A tryptophan on a β-strand, flanked by charged side chains and a short turn, is the landmark of this site on the single-stranded DNA-binding protein from Synechococcales. The binder is an antibody Fv. Structures and outcomes alike are computed rather than measured, with each substitution's effect inferred from a model's assessment of the interface.

Target sequence: MTASITLVGRAATPLAAVFYESGSVRVTFAVTINRRRFGGPSEPFFLELWGKPAQRAHDEVQLGALIGVVGDLRMQDGKPWILVDRLEVLCAPCSDAAEVA

Starting Fv: VH: EVQLQESGPSLVKPSQTLSLTCSVTGDSITDFDWSWIRKFPGNKLEYMGYIDYDGNTAYHPSLKSRISITRDTSKNQYYLQLNSVTTEDTATYYCARYNFHYWGQGTSVTVSS VL: DIVLTQSPATLSVTPGDSVSLSCRASQSVKNELHWYQQKSHESPRLLIKYASTRASGIPSRFSGSGSGTDFTLSINSVETEDFGMYFCQQILSSPVTFGGGTKLEIK

Computed backbone of the complex, before any changes:
Amino acid sequence: MTASITLVGRAATPLAAVFYESGSVRVTFAVTINRRRFGGPSEPFFLELWGKPAQRAHDEVQLGALIGVVGDLRMQDGKPWILVDRLEVLCAPCSDAAEVA
Amino acid sequence: EVQLQESGPSLVKPSQTLSLTCSVTGDSITDFDWSWIRKFPGNKLEYMGYIDYDGNTAYHPSLKSRISITRDTSKNQYYLQLNSVTTEDTATYYCARYNFHYWGQGTSVTVSS
Amino acid sequence: DIVLTQSPATLSVTPGDSVSLSCRASQSVKNELHWYQQKSHESPRLLIKYASTRASGIPSRFSGSGSGTDFTLSINSVETEDFGMYFCQQILSSPVTFGGGTKLEIK
Repeated sequence: MTASITLVGRAATPLAAVFYESGSVRVTFAVTINRRRFGGPSEPFFLELWGKPAQRAHDEVQLGALIGVVGDLRMQDGKPWILVDRLEVLCAPCSDAAEVA
Repeated sequence: EVQLQESGPSLVKPSQTLSLTCSVTGDSITDFDWSWIRKFPGNKLEYMGYIDYDGNTAYHPSLKSRISITRDTSKNQYYLQLNSVTTEDTATYYCARYNFHYWGQGTSVTVSS
Repeated sequence: DIVLTQSPATLSVTPGDSVSLSCRASQSVKNELHWYQQKSHESPRLLIKYASTRASGIPSRFSGSGSGTDFTLSINSVETEDFGMYFCQQILSSPVTFGGGTKLEIK
């Protein structure tokens, strides 16, 4: 009852990180897909990250950053969650996107 | 999809070393943290320890003197060694990704003469 | 080690009954408490994560509540496939620990 998903979106909430005594790390935050043709950003997808992707998100992802994720889409309490397998930071927050081009 | 599969002997003699392999597909073991858990005949679960994505380990204190968790990144496998086993180590052994959404099927190990 | 004490050890019920299973932690685990179901000859199945969030694919008859040291798994209208072992688990403190389990069996 899982589906694989690849999406590109913007970090829509601050990242919450938990560093366990074991040394493991968990990161959660939300991402939205820009749907300007349909009146702005979509409803958020909630991300749960562990391991290296979690550490990378903690170190590199700022609110508003453009990111790509690959993972398993799961419905949890009626909300879309992605258990993330891979994360890439594609661009820093939007207001400076033109400078990166 | 992430899949884990345990393999190894089903029978080990007392005082020997129990060696198990977890074969992982769908993930690179260098991206996540990986665990060993066992279930005793009385349905009691024990978390044994893990190996993190950098290769560092953490073990349950009661097992620290006897346990070793290692990996081979080229085979995408990680391993359990448990030294000096006794009949009290008879259990079903599971590998699992640390987030505990993904478990292997389990392998039954009996320690007996 | 954080000790998780589950009660009762065995719970005998008739299908259709509603039940509650308890897990008490020896110190606060905040919301880092998870519930698993394990049937004979199967791997543990995650039911509830972070005290109250149902995992994907888990029927709505399962729910979790509590925080800190006192946690409850509730099953409304038990079905025949629900019989088996139920474990709580904490991941806040090292080492990760499990409760002793509650066996849900047919009366």

Numbering is sequential along each chain. Binder residues are labelled heavy or light; unlabelled residues belong to the target. The tryptophan, W50, initially meets heavy F32, Y98 and N99. Each variant is compared with the parent, the best design so far, which changes only when a variant improves on it.

## Heavy F32L/light L92R

This pair sharply decreases predicted affinity. In the parent, heavy F32 of CDR-H1 rests against W50, P53 and D85, while light L92 of CDR-L3 grazes Y20 and E21. The variant cannot be placed reliably on the target, so neither the lost ring nor the added charge can be singled out.

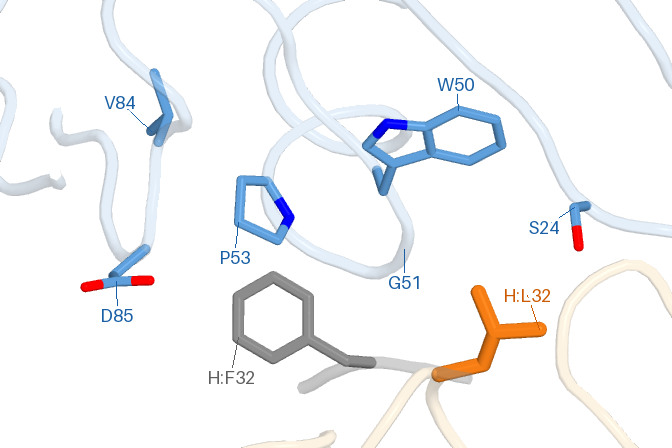
Heavy F32L near W50, P53 and D85, with the old side chain gray, the new one orange and target residues blue. Throughout, dashed lines are the polar contacts of just the one model drawn; the text counts only contacts that most of the models share.

## Heavy D33N/light S56W

The variant is a poorer predicted binder. Replacing the carboxylate of heavy D33 with an amide loses a hydrogen bond to S24. In CDR-L2, tryptophan lies against R74 as serine did, finding no new partner for its bulk. Either substitution could be responsible.

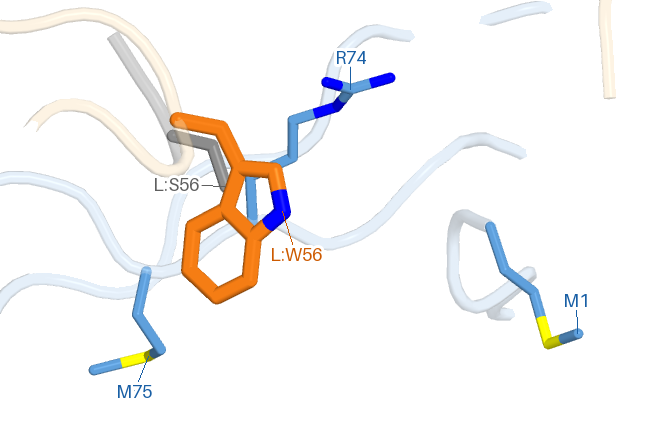
Light S56W beside M1, R74 and M75.

## Heavy R97N/light I91R

Predicted affinity decreases. Heavy R97 of CDR-H3 gives up its salt bridge to D85, and arginine at light 91 only brushes Y20, where isoleucine packed. Heavy Y98 also loses S22 and S24 while gaining L83, suggesting a disturbance beyond the substituted positions.

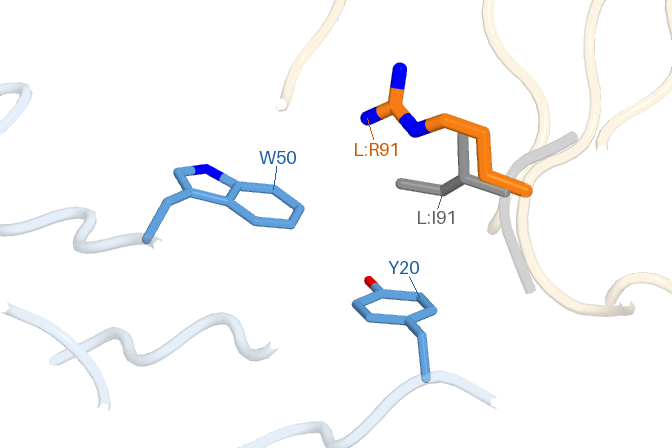
Light I91R beside Y20 and W50.

## Heavy Y53D

This substitution alone makes a poorer predicted binder. The CDR-H2 tyrosine lies over G51 and K52, whereas the aspartate variant has no dependable pose. Although lysine might seem to invite an acid, the position probably benefits more from nonpolar surface against the backbone and lysine's hydrocarbon stem.

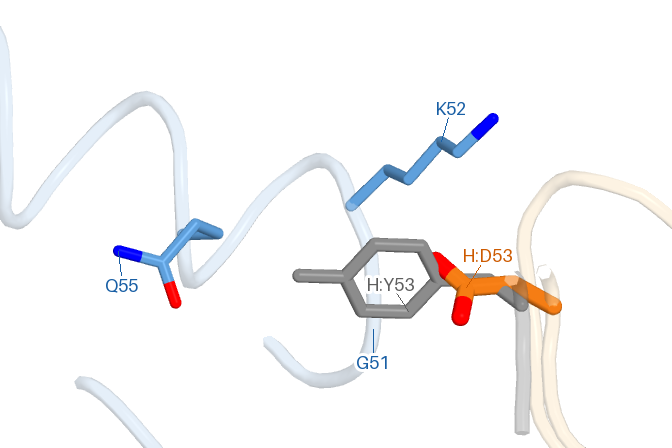
Heavy Y53D near G51, K52 and Q55.

## Heavy Y53L/light L92V

Predicted affinity is essentially unchanged. Leucine retains the packing on G51 and K52, suggesting that an aliphatic group can stand in for the ring. Valine, like the leucine it replaces, remains peripheral to Y20 and E21.

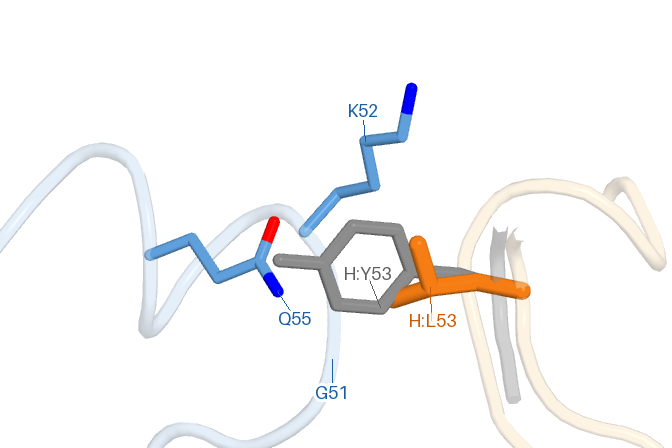
Heavy Y53L beside G51, K52 and Q55.

## Heavy F32Q

The variant is predicted to bind about as well as the parent. Glutamine exchanges phenylalanine's packing on W50, P53 and D85 for glancing contacts around W50 and V84. The ring appears dispensable despite its central location.

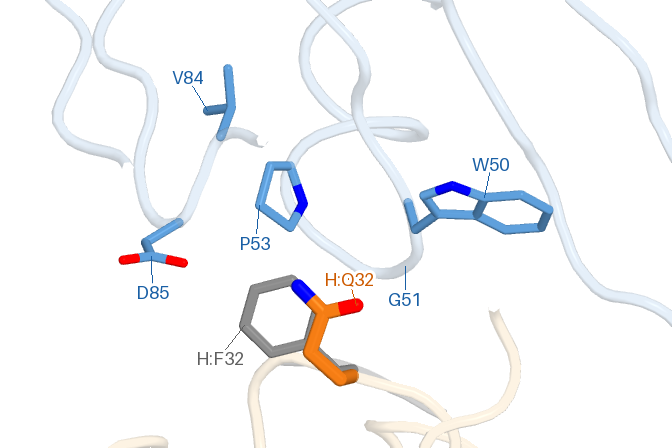
Heavy F32Q among W50, P53, V84 and D85.

## Heavy R97F

Predicted affinity holds steady. The salt bridge to D85 disappears, and phenylalanine merely skims L83. The ion pair may contribute little overall, as often happens when charges must shed water to meet.

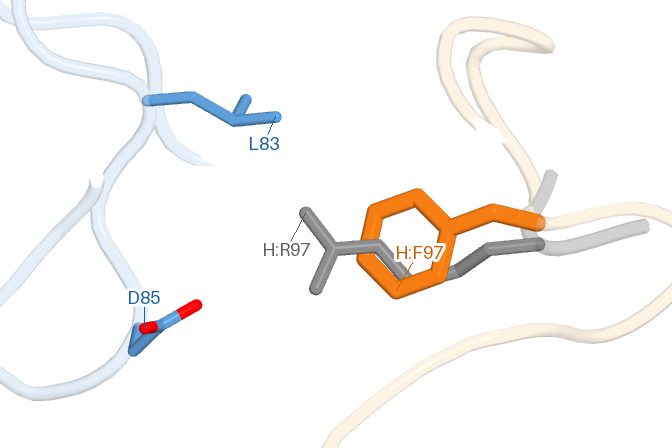
Heavy R97F near L83 and D85.

## Heavy H101Y

Predicted affinity increases. Histidine at this CDR-H3 position packs only on L83; tyrosine keeps that contact, packs on E48 and hydrogen-bonds to it. The longer side chain probably succeeds by offering a ring to the leucine and a hydroxyl to the carboxylate. This variant becomes the parent.

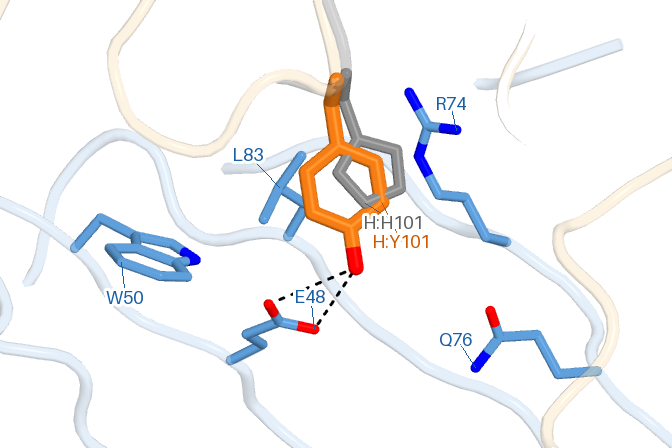
Heavy H101Y among E48, W50 and L83.

## Heavy F32Q/light S93G

The pair gives a better predicted binder. Glutamine trades the phenylalanine packing for a hydrogen bond to the W50 backbone, while light 93 stays at the fringe of E21. Heavy F32Q was neutral in the earlier parent, so the gain could reflect glycine's flexibility, the new background or the combination. Both substitutions are carried forward.

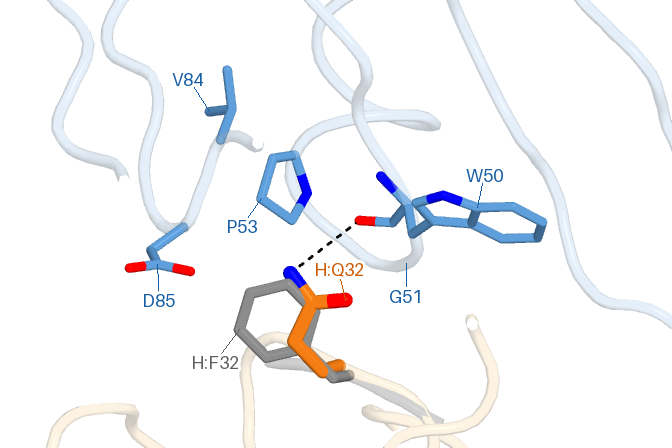
Heavy F32Q beside W50, G51 and P53.

## Heavy N99L/light I91Y

Predicted affinity decreases with these substitutions. Both keep their partners: W50 for heavy 99, and Y20 and W50 for light 91. However, heavy Q32 shifts its backbone bonding from W50 to V84 and D85, and heavy D33 releases S24. Added bulk around the tryptophan may be displacing neighbours.

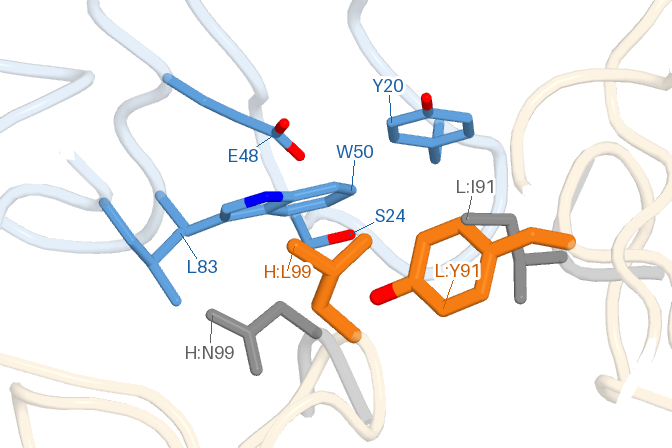
Light I91Y and heavy N99L around Y20 and W50.

## Heavy D33S/light T53Y

The result is a poorer predicted binder. Serine fails to keep the hydrogen bond to S24, and the CDR-L2 tyrosine grazes D77 where threonine grazed Q76. The heavy R97 salt bridge also goes. Since both lost bonds are absent from some variants that fare well enough, the cause is uncertain.

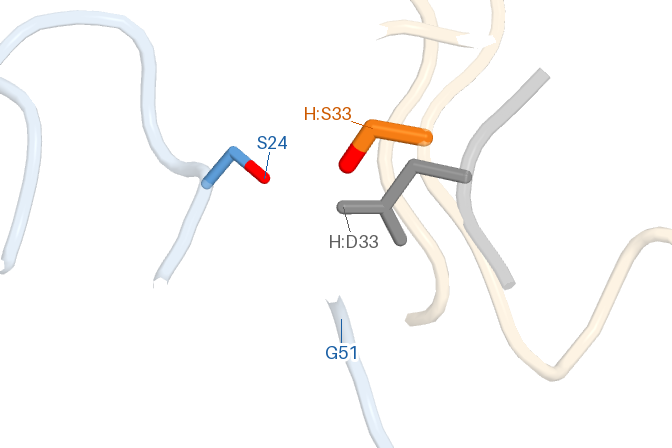
Heavy D33S near S24 and G51.

## Heavy D33K/light Y50E

Predicted affinity decreases steeply. Lysine swaps the hydrogen bond to S24 for one to the S22 backbone. In CDR-L2, light Y50 had hydrogen-bonded to both R26 and E48; glutamate forms a salt bridge with R26 but brings its charge close to E48. Repulsion is a plausible cause, though the lysine may contribute, and heavy Y98 also loses its packing on W50.

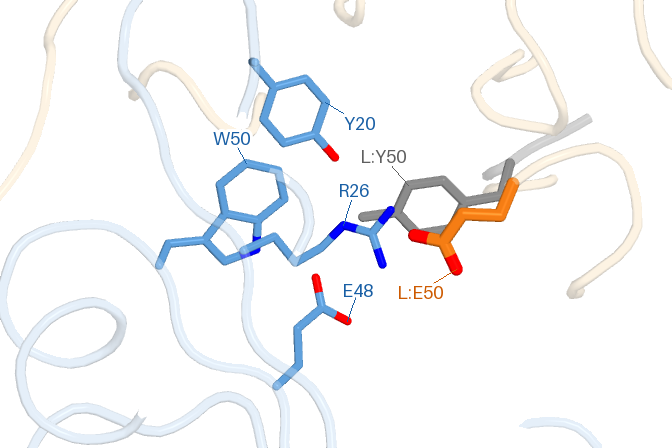
Light Y50E beside R26, E48 and W50.

## Light T53N/R54H

Predicted affinity scarcely moves. Both original CDR-L2 residues only skim Q76. Asparagine does likewise, and histidine gains a hydrogen bond to D77, which may be too peripheral to matter.

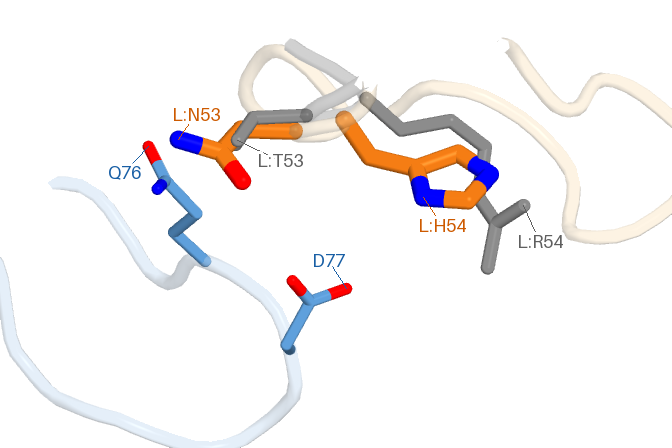
Light R54H and T53N near Q76 and D77.

## Heavy Y50T/Y101D

The variant is a comparable predicted binder. Threonine abandons the CDR-H2 tyrosine's packing and backbone hydrogen bond at S22, and aspartate loses the contacts with E48 and most of the contact with L83. Heavy Q32 and Y98 gain packing on W50 and S22, respectively, but the contacts do not readily explain such tolerance.

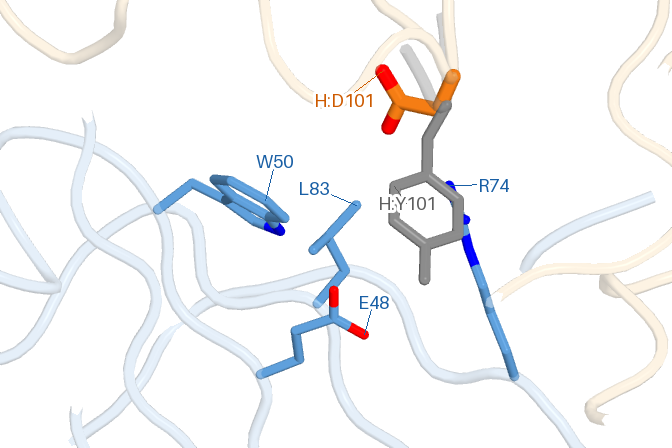
Heavy Y101D near E48, R74 and L83.

## Heavy D33W/Y50F

There is no appreciable change in predicted affinity. Tryptophan replaces the hydrogen bond to S24 with packing across S22, G23 and S24, while phenylalanine, lacking a hydroxyl, loses its bond to S22. Broad contact over these small residues may compensate for the polar losses.

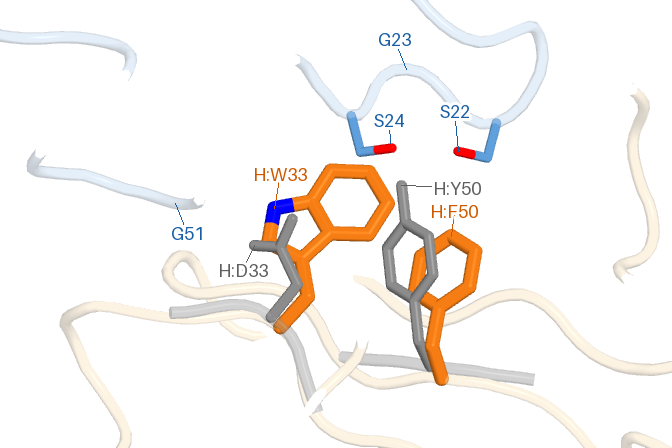
Heavy D33W and Y50F beside S22, G23 and S24.

## Heavy Y53F/N99S

Predicted affinity stays level. Phenylalanine covers G51 and K52 and reaches Q55, suggesting that the tyrosine hydroxyl is unnecessary. Serine still packs on W50. The hydrogen bonds from heavy Q32 and D33 vanish without a net penalty.

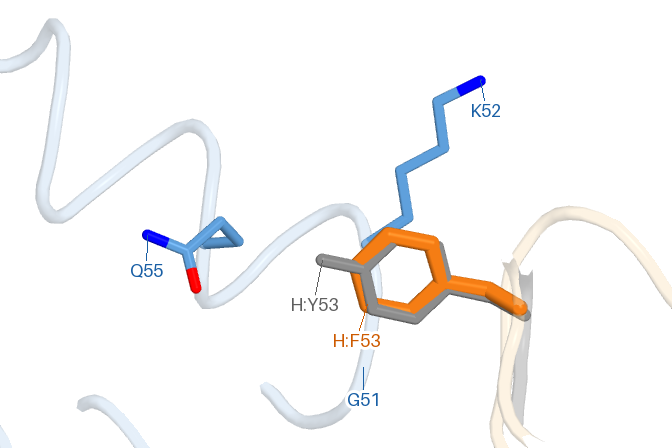
Heavy Y53F beside G51, K52 and Q55.

## Heavy N99G/light L92F

Predicted affinity increases. Glycine withdraws most of the CDR-H3 asparagine's contact with W50, and phenylalanine remains marginal to Y20 and E21. Heavy Y101 gains packing on W81, heavy Q32 moves its hydrogen bond to the D85 backbone, and heavy D33 releases S24. Removing a side chain may let the loop settle, though neither substitution is tested alone. Both are kept.

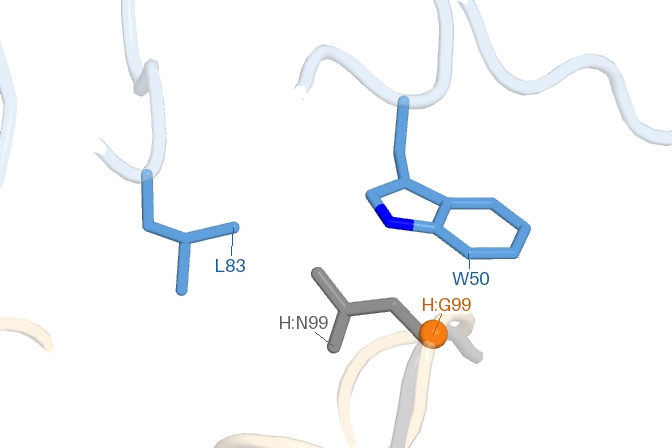
Heavy N99G near W50 and L83.

## What the target favors

This last variant is the best overall, carrying heavy F32Q/N99G/H101Y and light L92F/S93G. It is a far better predicted binder than the starting Fv, with a confidently modelled interface.

Final Fv: VH: EVQLQESGPSLVKPSQTLSLTCSVTGDSITDQDWSWIRKFPGNKLEYMGYIDYDGNTAYHPSLKSRISITRDTSKNQYYLQLNSVTTEDTATYYCARYGFYYWGQGTSVTVSS VL: DIVLTQSPATLSVTPGDSVSLSCRASQSVKNELHWYQQKSHESPRLLIKYASTRASGIPSRFSGSGSGTDFTLSINSVETEDFGMYFCQQIFGSPVTFGGGTKLEIK

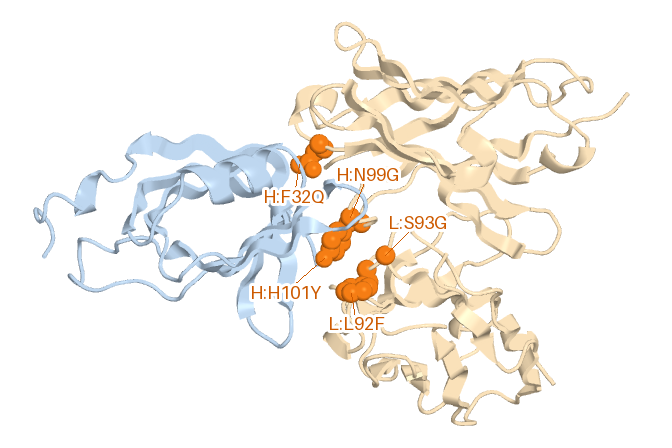
The final complex, with the target pale blue, the binder pale orange and side chains that differ from the start shown as orange spheres.

The predictions favor rings bearing hydroxyls along the charged strands. Light Y50 spans R26 and E48, and heavy Y101 links E48 with W81 and L83. The latter is the only substitution shown to help alone, although one paired variant tolerates its loss. Heavy Y98 and light I91 cover W50. Light E32, light K49 and heavy Y102 engage R26, E48 and L83, respectively, but remain untested.

Over G51 and K52, the predictions favor a sizeable nonpolar group at heavy 53, whether tyrosine, phenylalanine or leucine. Glutamine suits heavy 32, within reach of the target backbone, and glycine or a small polar residue suits heavy 99. The D85 salt bridge and the S24 hydrogen bond appear optional.

The clearest choice to avoid is aspartate at heavy 53. Paired substitutions also argue, less firmly, against an acid at light 50, arginine at light 91 or 92, and added bulk on both sides of W50.